The target was a DUF4262 domain-containing protein, possibly just one domain of it.

Target sequence: MLQILDVWGEGRIVQRMNGEDLITGFNDAYNLNKAGQLISNGPFAGGHIPNLIVVWEYDAPDFPLDDHAVPHVTLMGAPITRHVAEEMCRVVARHGKIYLYDPNETDRRMFEAVAIDQGMQLLGRFHPAELDPPFNEITLLAAYVYRAPTSPLPRPKTEH

Starting nanobody, numbered sequentially along the chain: QVQLQESGGGLVQAGGSLRLSCAASGRTSRLFSMGWFRQAPGKEREFVATITLSSGRTYYTDSVKGRFTISRDNAKNTVYLQMNSLKPDDTAVYYCAALGRLSSVSDGNVGFPYWGQGTQVTVSS

Structure prediction before any mutation:
């Protein structure tokens, strides 16, 4: 069952971040990327991305996933377009979490505005080591963590 | 388990129009999106347009915006590419592609694209 979606991922979670195993350990983690994208860095550079979920392009793809289907969504240091932010919020499960590792500040602020509009709550900025496995195994500097609501918020009733 | 059949290619004068069709058959209930790619001789296959089947949302590569329109007929499991104001640079083999929705972690259906056989479009000066 799909538990983790790494947006623009190349296998960091699936590889357990030690760089020696490409597809071991966490079988329910998937990488969202373009068809034909290869691992770009590290000891596995040039290799095929494990557990790949394909999109057609980077700018405004619809993710091929149902609403609220994914308990955990990550994005690690890659640019975030508004449409991608909206899709991340659409696919994250109710009570699920979105983790932005080392985002640039402009993209983080835009993502947060989209997330708040969708009823998400910022839980905080964490050092990855403070997070539950496998999210604590990411060797980046910081994670901004957002939690999805239990249900869509109803629109406010008519006021005067 | 999904088959794609393109049609509508051919020879057309610059400035003219063509309409491509792609009919999907087989296990189409899990299809999420369909789209068009093209490949000119000696070039890499490039993205042209896509449509999300449930919402009808479209996205186009810059070079075709305003000239090409992708659309769908869900009752026929068919997508269309209306190509207007054709240029010689649009000459290519056009491929239909389809993408299934991920609904299972079991084997084989993890977002792999399905491809049609291609249809030739030739735009003469």
């Amino acid at each position: 069952m799909l538990q983790i979606l790494d947006v623009w991922g190349e296998g960091r979670i699936v590889q357990r971040m030690n760089g020696e195993d490409l597809i071991t350990g966490f079988n329910d983690a998937y990488n969202l990327n373009k068809a034909g994208q290869l691992i770009s860095n590290g000891p596995f550079a040039g290799g095929h991305i494990p557990n790949l979920i394909v999109v057609w392009e980077y700018d405004a793809p619809d993710f091929p996933l149902d609403d609220h289907a994914v308990p955990h969504v990550t994005l690690m240091g890659a640019p975030i377009t508004r449409h991608v932010a909206e899709e991340m919020c659409r696919v994250v499960a109710r009570h699920g979490k979105i983790y932005l590792y080392d985002p640039n500040e402009t993209d983080r602020r835009m993502f947060e505005a989209v997330a708040i509009d969708q009823g998400m709550q910022l839980l905080g900025r964490f050092h990855p080591a403070e997070l539950d496995p496998p999210f604590n195994e990411i060797t980046l500097l910081a994670a901004y963590v957002y939690r999805a609501p239990t249900s869509p918020l109803p629109r406010p009733k008519t006021e005067h | 388990q999904v088959q794609l059949q393109e049609s509508g290619g051919g020879l057309v004068q610059a400035g003219g129009s063509l309409r491509l069709s792609c009919a999907a058959s087989g296990r189409t209930s899990r299809l999420f999106s369909m789209g068009w790619f093209r490949q000119a001789p000696g070039k890499e296959r490039e993205f042209v347009a896509t449509i999300t089947l449930s919402s009808g949302r479209t996205y186009y590569t810059d070079s075709v915006k305003g000239r090409f329109t992708i659309s769908r007929d869900n009752a026929k499991n068919t997508v269309y590419l209306q190509m207007n104001s054709l240029k010689p640079d649009d000459t290519a083999v056009y491929y239909c592609a389809a993408l299934g929705r991920l609904s299972s972690v079991s084997d084989g259906n993890v977002g792999f694209p399905y491809w049609g056989q291609g249809t030739q479009v030739t735009v003469s000066s």

All structures and binding changes here were computed, not measured, and reflect how a structure prediction model rated each variant's interface.

The first trial changed the binder with Thr50Arg, Leu99Met and Pro113Lys, and the predicted effect was strongly negative. In the incumbent, our starting design, all three original residues touched the target's Trp56. Thr50 also hydrogen-bonded to it, while Leu99 and Pro113 reached the target's Val54. The variant could not be placed reliably, but long, charged side chains plausibly suited this hydrophobic patch poorly.

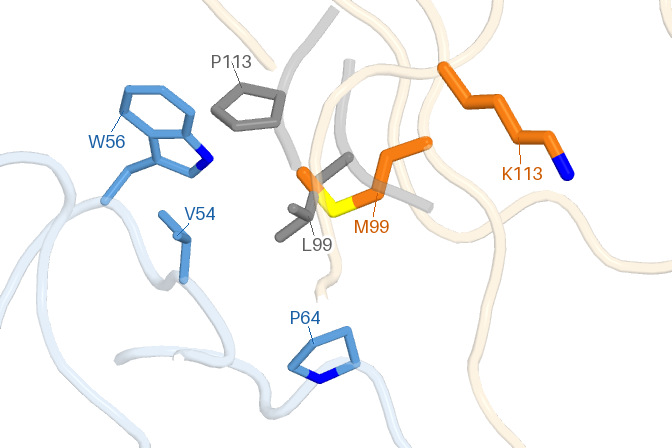
Leu99Met and Pro113Lys near the target's Val54, Trp56 and Pro64, with old side chains gray, new ones orange and target residues blue. Only one of the repeated predictions is pictured each time, with dashes for its possible hydrogen bonds; only those that persist from model to model count as bonds in the text.

Next came Ala97Val, Leu99Ser and Val110Asp, with a large negative predicted effect. The binder's Ala97 and Leu99 had rested against the target's Trp56, and its Val110 against the target's Tyr30. No dependable binding position emerged. Serine and aspartate may have removed useful nonpolar surface beside those rings.

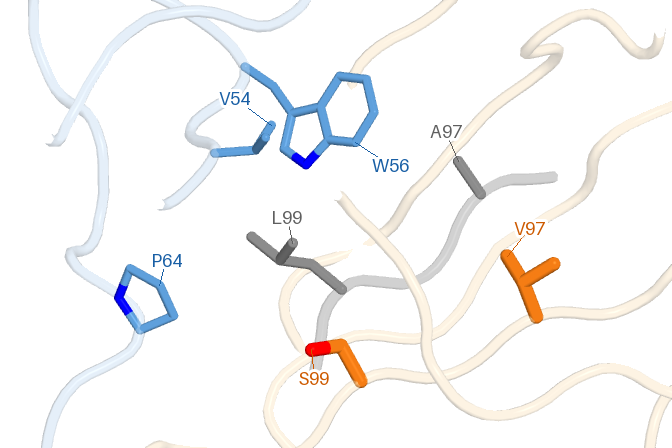
Leu99Ser and Ala97Val near the target's Val54, Trp56 and Pro64.

For Ser55Asp, Leu102Asn and Pro113Gly, the prediction was sharply negative. The binder's Ser55 had only grazed the target's Asp62, but its Leu102 had nestled against the target's Ile53 and Leu65. The new arrangement was uncertain. A polar asparagine there, and a glycine with no side chain to offer the target's Trp56, could both have weakened the packing.

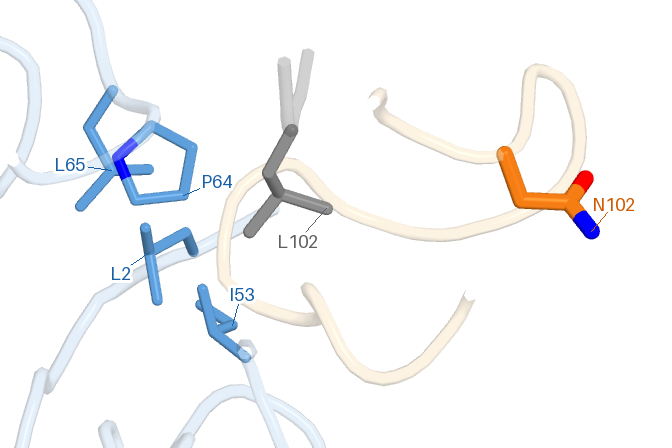
Leu102Asn near the target's Leu2, Ile53, Pro64 and Leu65, with the variant laid onto the earlier pose.

Trial four paired Arg57Tyr with Leu102Ile and came out strongly negative in the prediction. The binder's Arg57, in CDR2, had formed a salt bridge with the target's Asp62, hydrogen-bonded to the backbone of its Ala60 and leaned on its His83. Tyrosine lacks the charge for that bridge, a possible explanation, although the variant gave no trustworthy pose to inspect.

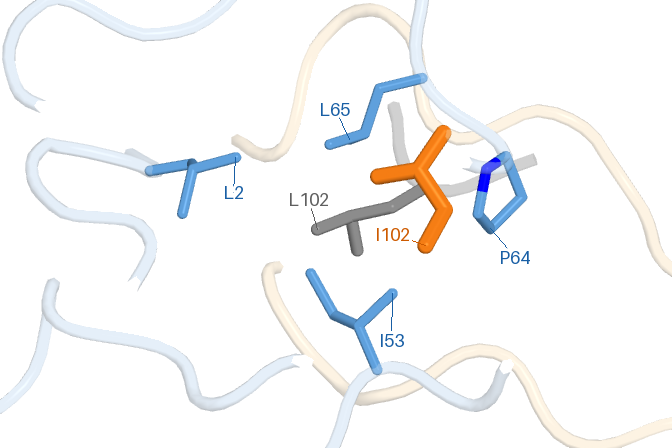
Leu102Ile near the target's Leu2, Ile53, Pro64 and Leu65.

With Arg101Asn and Leu102Ile, the predicted effect was again heavily negative. The binder's Arg101, in CDR3, had made a salt bridge with the target's Asp66. Asparagine offers neither that charge nor much nonpolar surface, but without a reliable complex the cause stayed open.

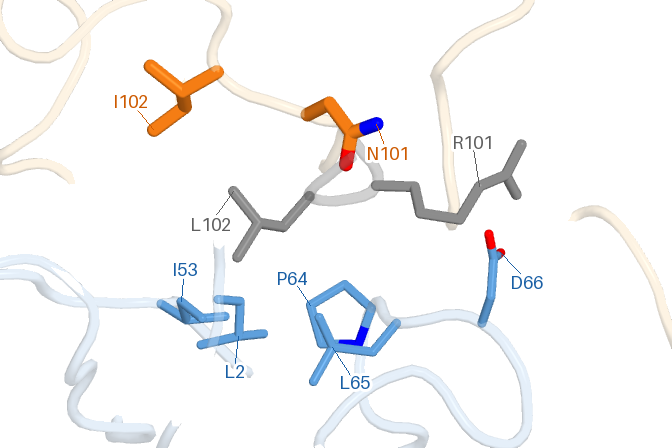
Leu102Ile and Arg101Asn near the target's Leu2, Ile53, Pro64, Leu65 and Asp66, with the variant laid onto the earlier pose.

Ser33Thr and Arg57Leu together had a large negative predicted effect. The binder's Ser33, in CDR1, had hydrogen-bonded to the target's Trp56. Threonine keeps a hydroxyl, whereas leucine can make none of arginine's polar side-chain contacts, so position 57 seemed the likelier cause. The binder's placement was too uncertain to check.

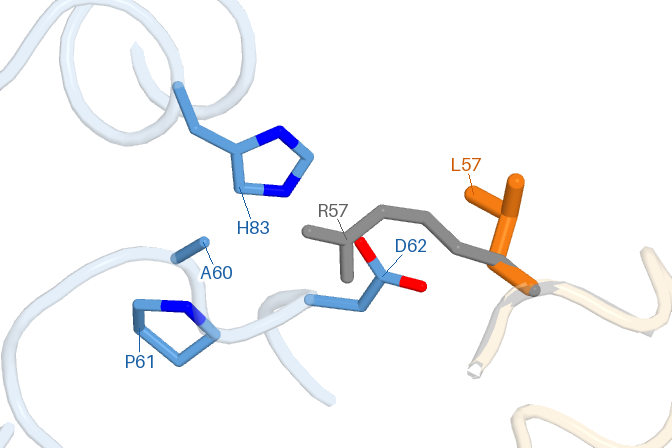
Arg57Leu near the target's Ala60, Pro61, Asp62 and His83, with the variant laid onto the earlier pose.

The seventh trial combined Arg57Trp and Pro113Gly, and its predicted effect was deeply negative. Once more the model found no convincing fit. The pair removed both the charge facing the target's Asp62 and the proline ring against its Val54 and Trp56, and either loss could have mattered.

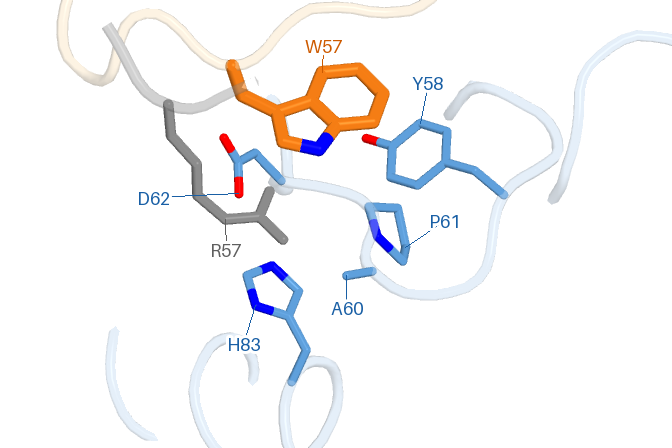
Arg57Trp near the target's Tyr58, Ala60, Pro61, Asp62 and His83.

For Gly100Leu with Leu102Ile, the predicted effect was positive, making this the incumbent. The binder's Leu100 only brushed the target's Pro64, as glycine had. Its Ile102 kept leucine's contacts with the target's Ile53 and Leu65, and the backbone hydrogen bond to Pro64. These contacts did not explain the gain. Still, isoleucine was evidently acceptable here, suggesting that its partners had been the trouble in trials four and five.

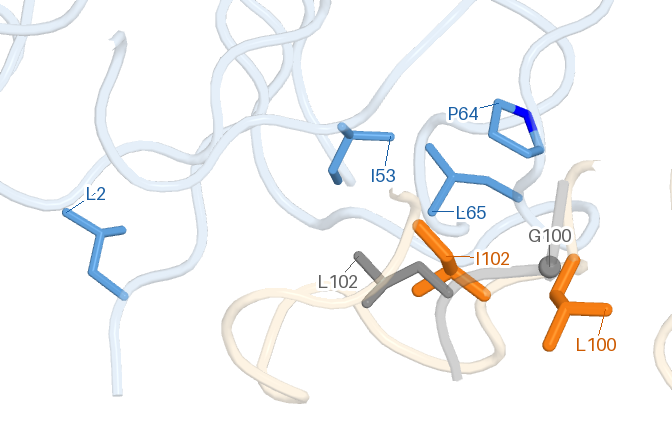
Leu102Ile and Gly100Leu near the target's Leu2, Ile53, Pro64 and Leu65.

Arg101Leu and Val110Ile followed, with a positive predicted effect, and both were carried forward. The binder's Leu101 gave up the salt bridge and instead lay against the target's Pro64, Leu65 and Asp66. Its Val110 had by now only skimmed the target's Leu52, whereas Ile110 reached Tyr30. The bridge was therefore dispensable, perhaps because leucine supplied nonpolar packing that asparagine could not, though the credit belonged to the pair.

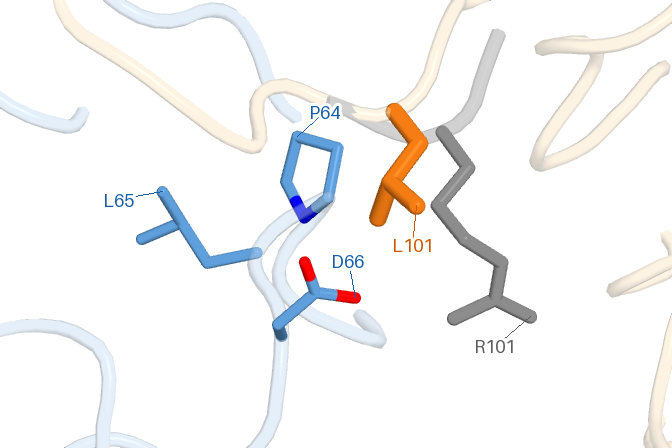
Arg101Leu near the target's Pro64, Leu65 and Asp66.

Trial ten introduced Arg57Ile, Ala97Phe and Val105Lys, and the prediction was strongly negative. The binder's Ile57 scarcely reached the target's Asp62, and its Lys105 lost valine's contact with the target's Met1. Phe97 still met the target's Trp56, but the binder shifted, and its Ser33 and Thr50 lost their hydrogen bonds to that ring. The bulky phenylalanine may have crowded the site just as the arginine anchor disappeared.

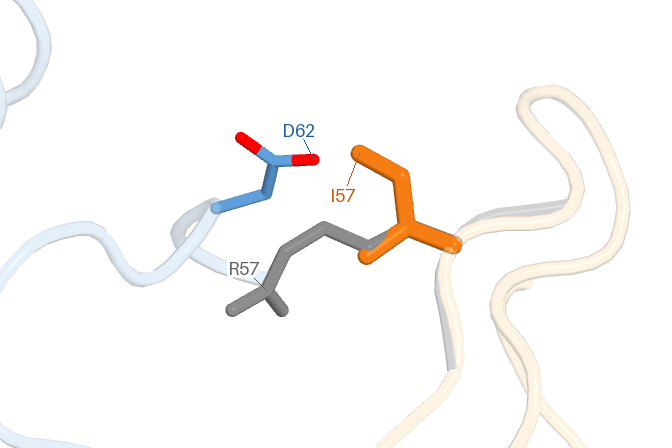
Arg57Ile near the target's Asp62, with the old binder laid onto the new pose.

A negative predicted effect came from Phe32Trp, Ala98Gly and Leu99Tyr. The binder's Trp32 kept phenylalanine's contacts with the target's Asp62 and Pro64 but lost Phe63. Its Tyr99 held the target's Trp56 but lost Val54, and Gly98 gave up a faint contact with Trp56. The binder moved, again breaking the hydrogen bonds from its Ser33 and Thr50. Larger rings may have fitted poorly, and new contacts elsewhere did not compensate.

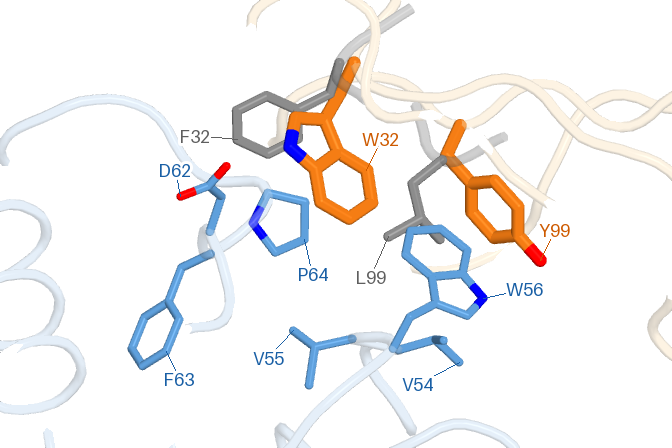
Phe32Trp and Leu99Tyr near the target's Val54, Val55, Trp56, Asp62, Phe63 and Pro64.

When Leu101Phe and Gly111Ser were made together, the predicted effect was negative. The binder's Phe101 touched the same target residues as leucine. Its Gly111, however, had made a backbone hydrogen bond with the target's Val54, while serine only grazed Leu52 and Val54. Glycine's small size may have allowed that close approach.

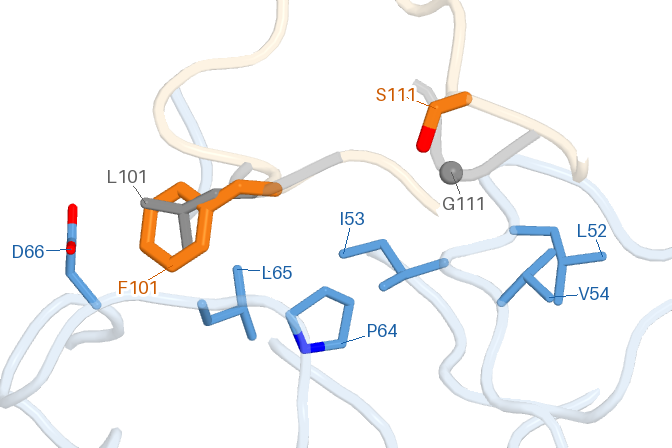
Leu101Phe and Gly111Ser near the target's Leu52, Ile53, Val54, Pro64, Leu65 and Asp66.

Phe32Leu, Tyr59Lys and Ile102Leu proved strongly negative in the prediction. The binder's Leu102 preserved isoleucine's contacts, but its Leu32 lost the target's Phe63. Tyr59 had lain along the target's Glu57, Asp59 and Ala60, hydrogen-bonding to Asp59. Lysine formed a salt bridge there but touched only Glu57 besides, and the binder's framework Phe47 came away from the target's Trp56 and Glu57. Charge pairing apparently could not replace the aromatic packing.

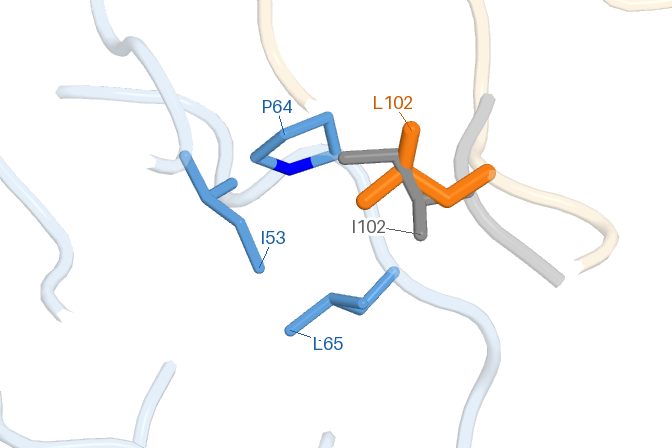
Ile102Leu near the target's Ile53, Pro64 and Leu65.

Then came Ser55Asp, Val105Leu and Pro113Phe, whose positive predicted effect made them part of the incumbent. The binder's Phe113 kept proline's contacts with the target's Val54 and Trp56 and added Ala35 and Val55. Its Leu105 exchanged the target's Met1 for Leu2 and Tyr30. Asp55 sat near the target's Asp62, normally an unfavorable pairing, so the broader hydrophobic contact was the more plausible source of the gain.

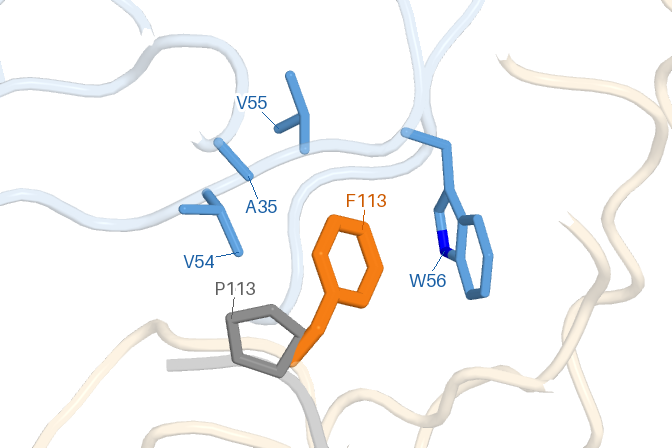
Pro113Phe near the target's Ala35, Val54, Val55 and Trp56.

Asp55Thr with Gly108Pro gave a negative predicted effect. Threonine removed the like-charge pairing and made no steady contact, and the binder's position 108 made none before or after. Its Phe113 lost the target's Val55, while its Leu105 and Ser106 gained contacts with the target's Gln3. Proline may have reshaped CDR3, but the contacts gave no clear explanation.

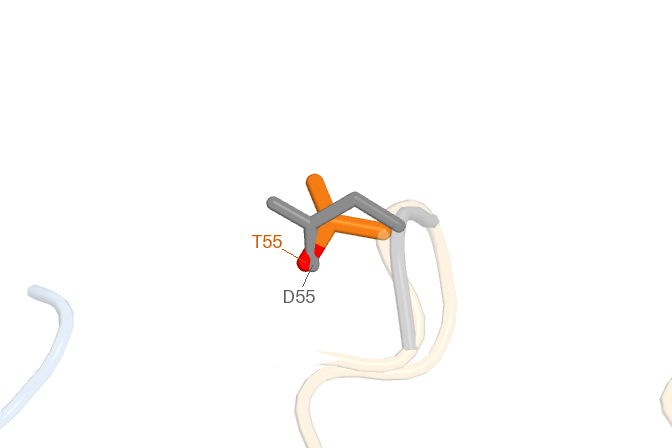
Asp55Thr, with no target residue close enough to be drawn.

The best design was therefore that of trial fourteen, carrying Ser55Asp, Gly100Leu, Arg101Leu, Leu102Ile, Val105Leu, Val110Ile and Pro113Phe. Its predicted binding was far better than the starting design's, with a confidently modelled interface.

Final sequence: QVQLQESGGGLVQAGGSLRLSCAASGRTSRLFSMGWFRQAPGKEREFVATITLSDGRTYYTDSVKGRFTISRDNAKNTVYLQMNSLKPDDTAVYYCAALLLISSLSDGNIGFFYWGQGTQVTVSS

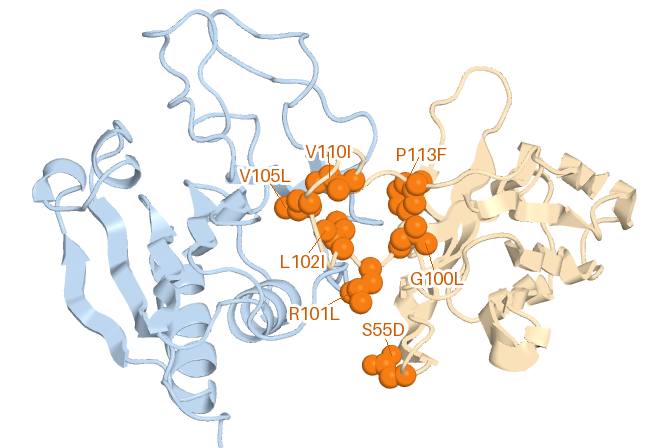
The whole final complex, with the target pale blue, the binder pale orange and side chains that differ from the start as orange spheres.

The predictions favored enclosing the target's Trp56 with the binder's Phe37, Phe47, Ala97, Leu99 and Phe113, with small hydroxyl side chains at 33 and 50 for hydrogen bonds. Along the target's acidic loop, they favored the binder's Phe32, Thr52, Tyr59 and Arg57, whose replacement always accompanied a large predicted loss. In CDR3, they favored leucine or isoleucine at 101, 102, 105 and 110, facing the target's Leu65, Ile53 and Tyr30, and glycine at 111 beside the target's Val54. They argued against charged or polar replacements at the hydrophobic contacts, larger rings at binder positions 32, 97 and 99, and proline at 108. Since every trial combined changes, each of these preferences remained an inference.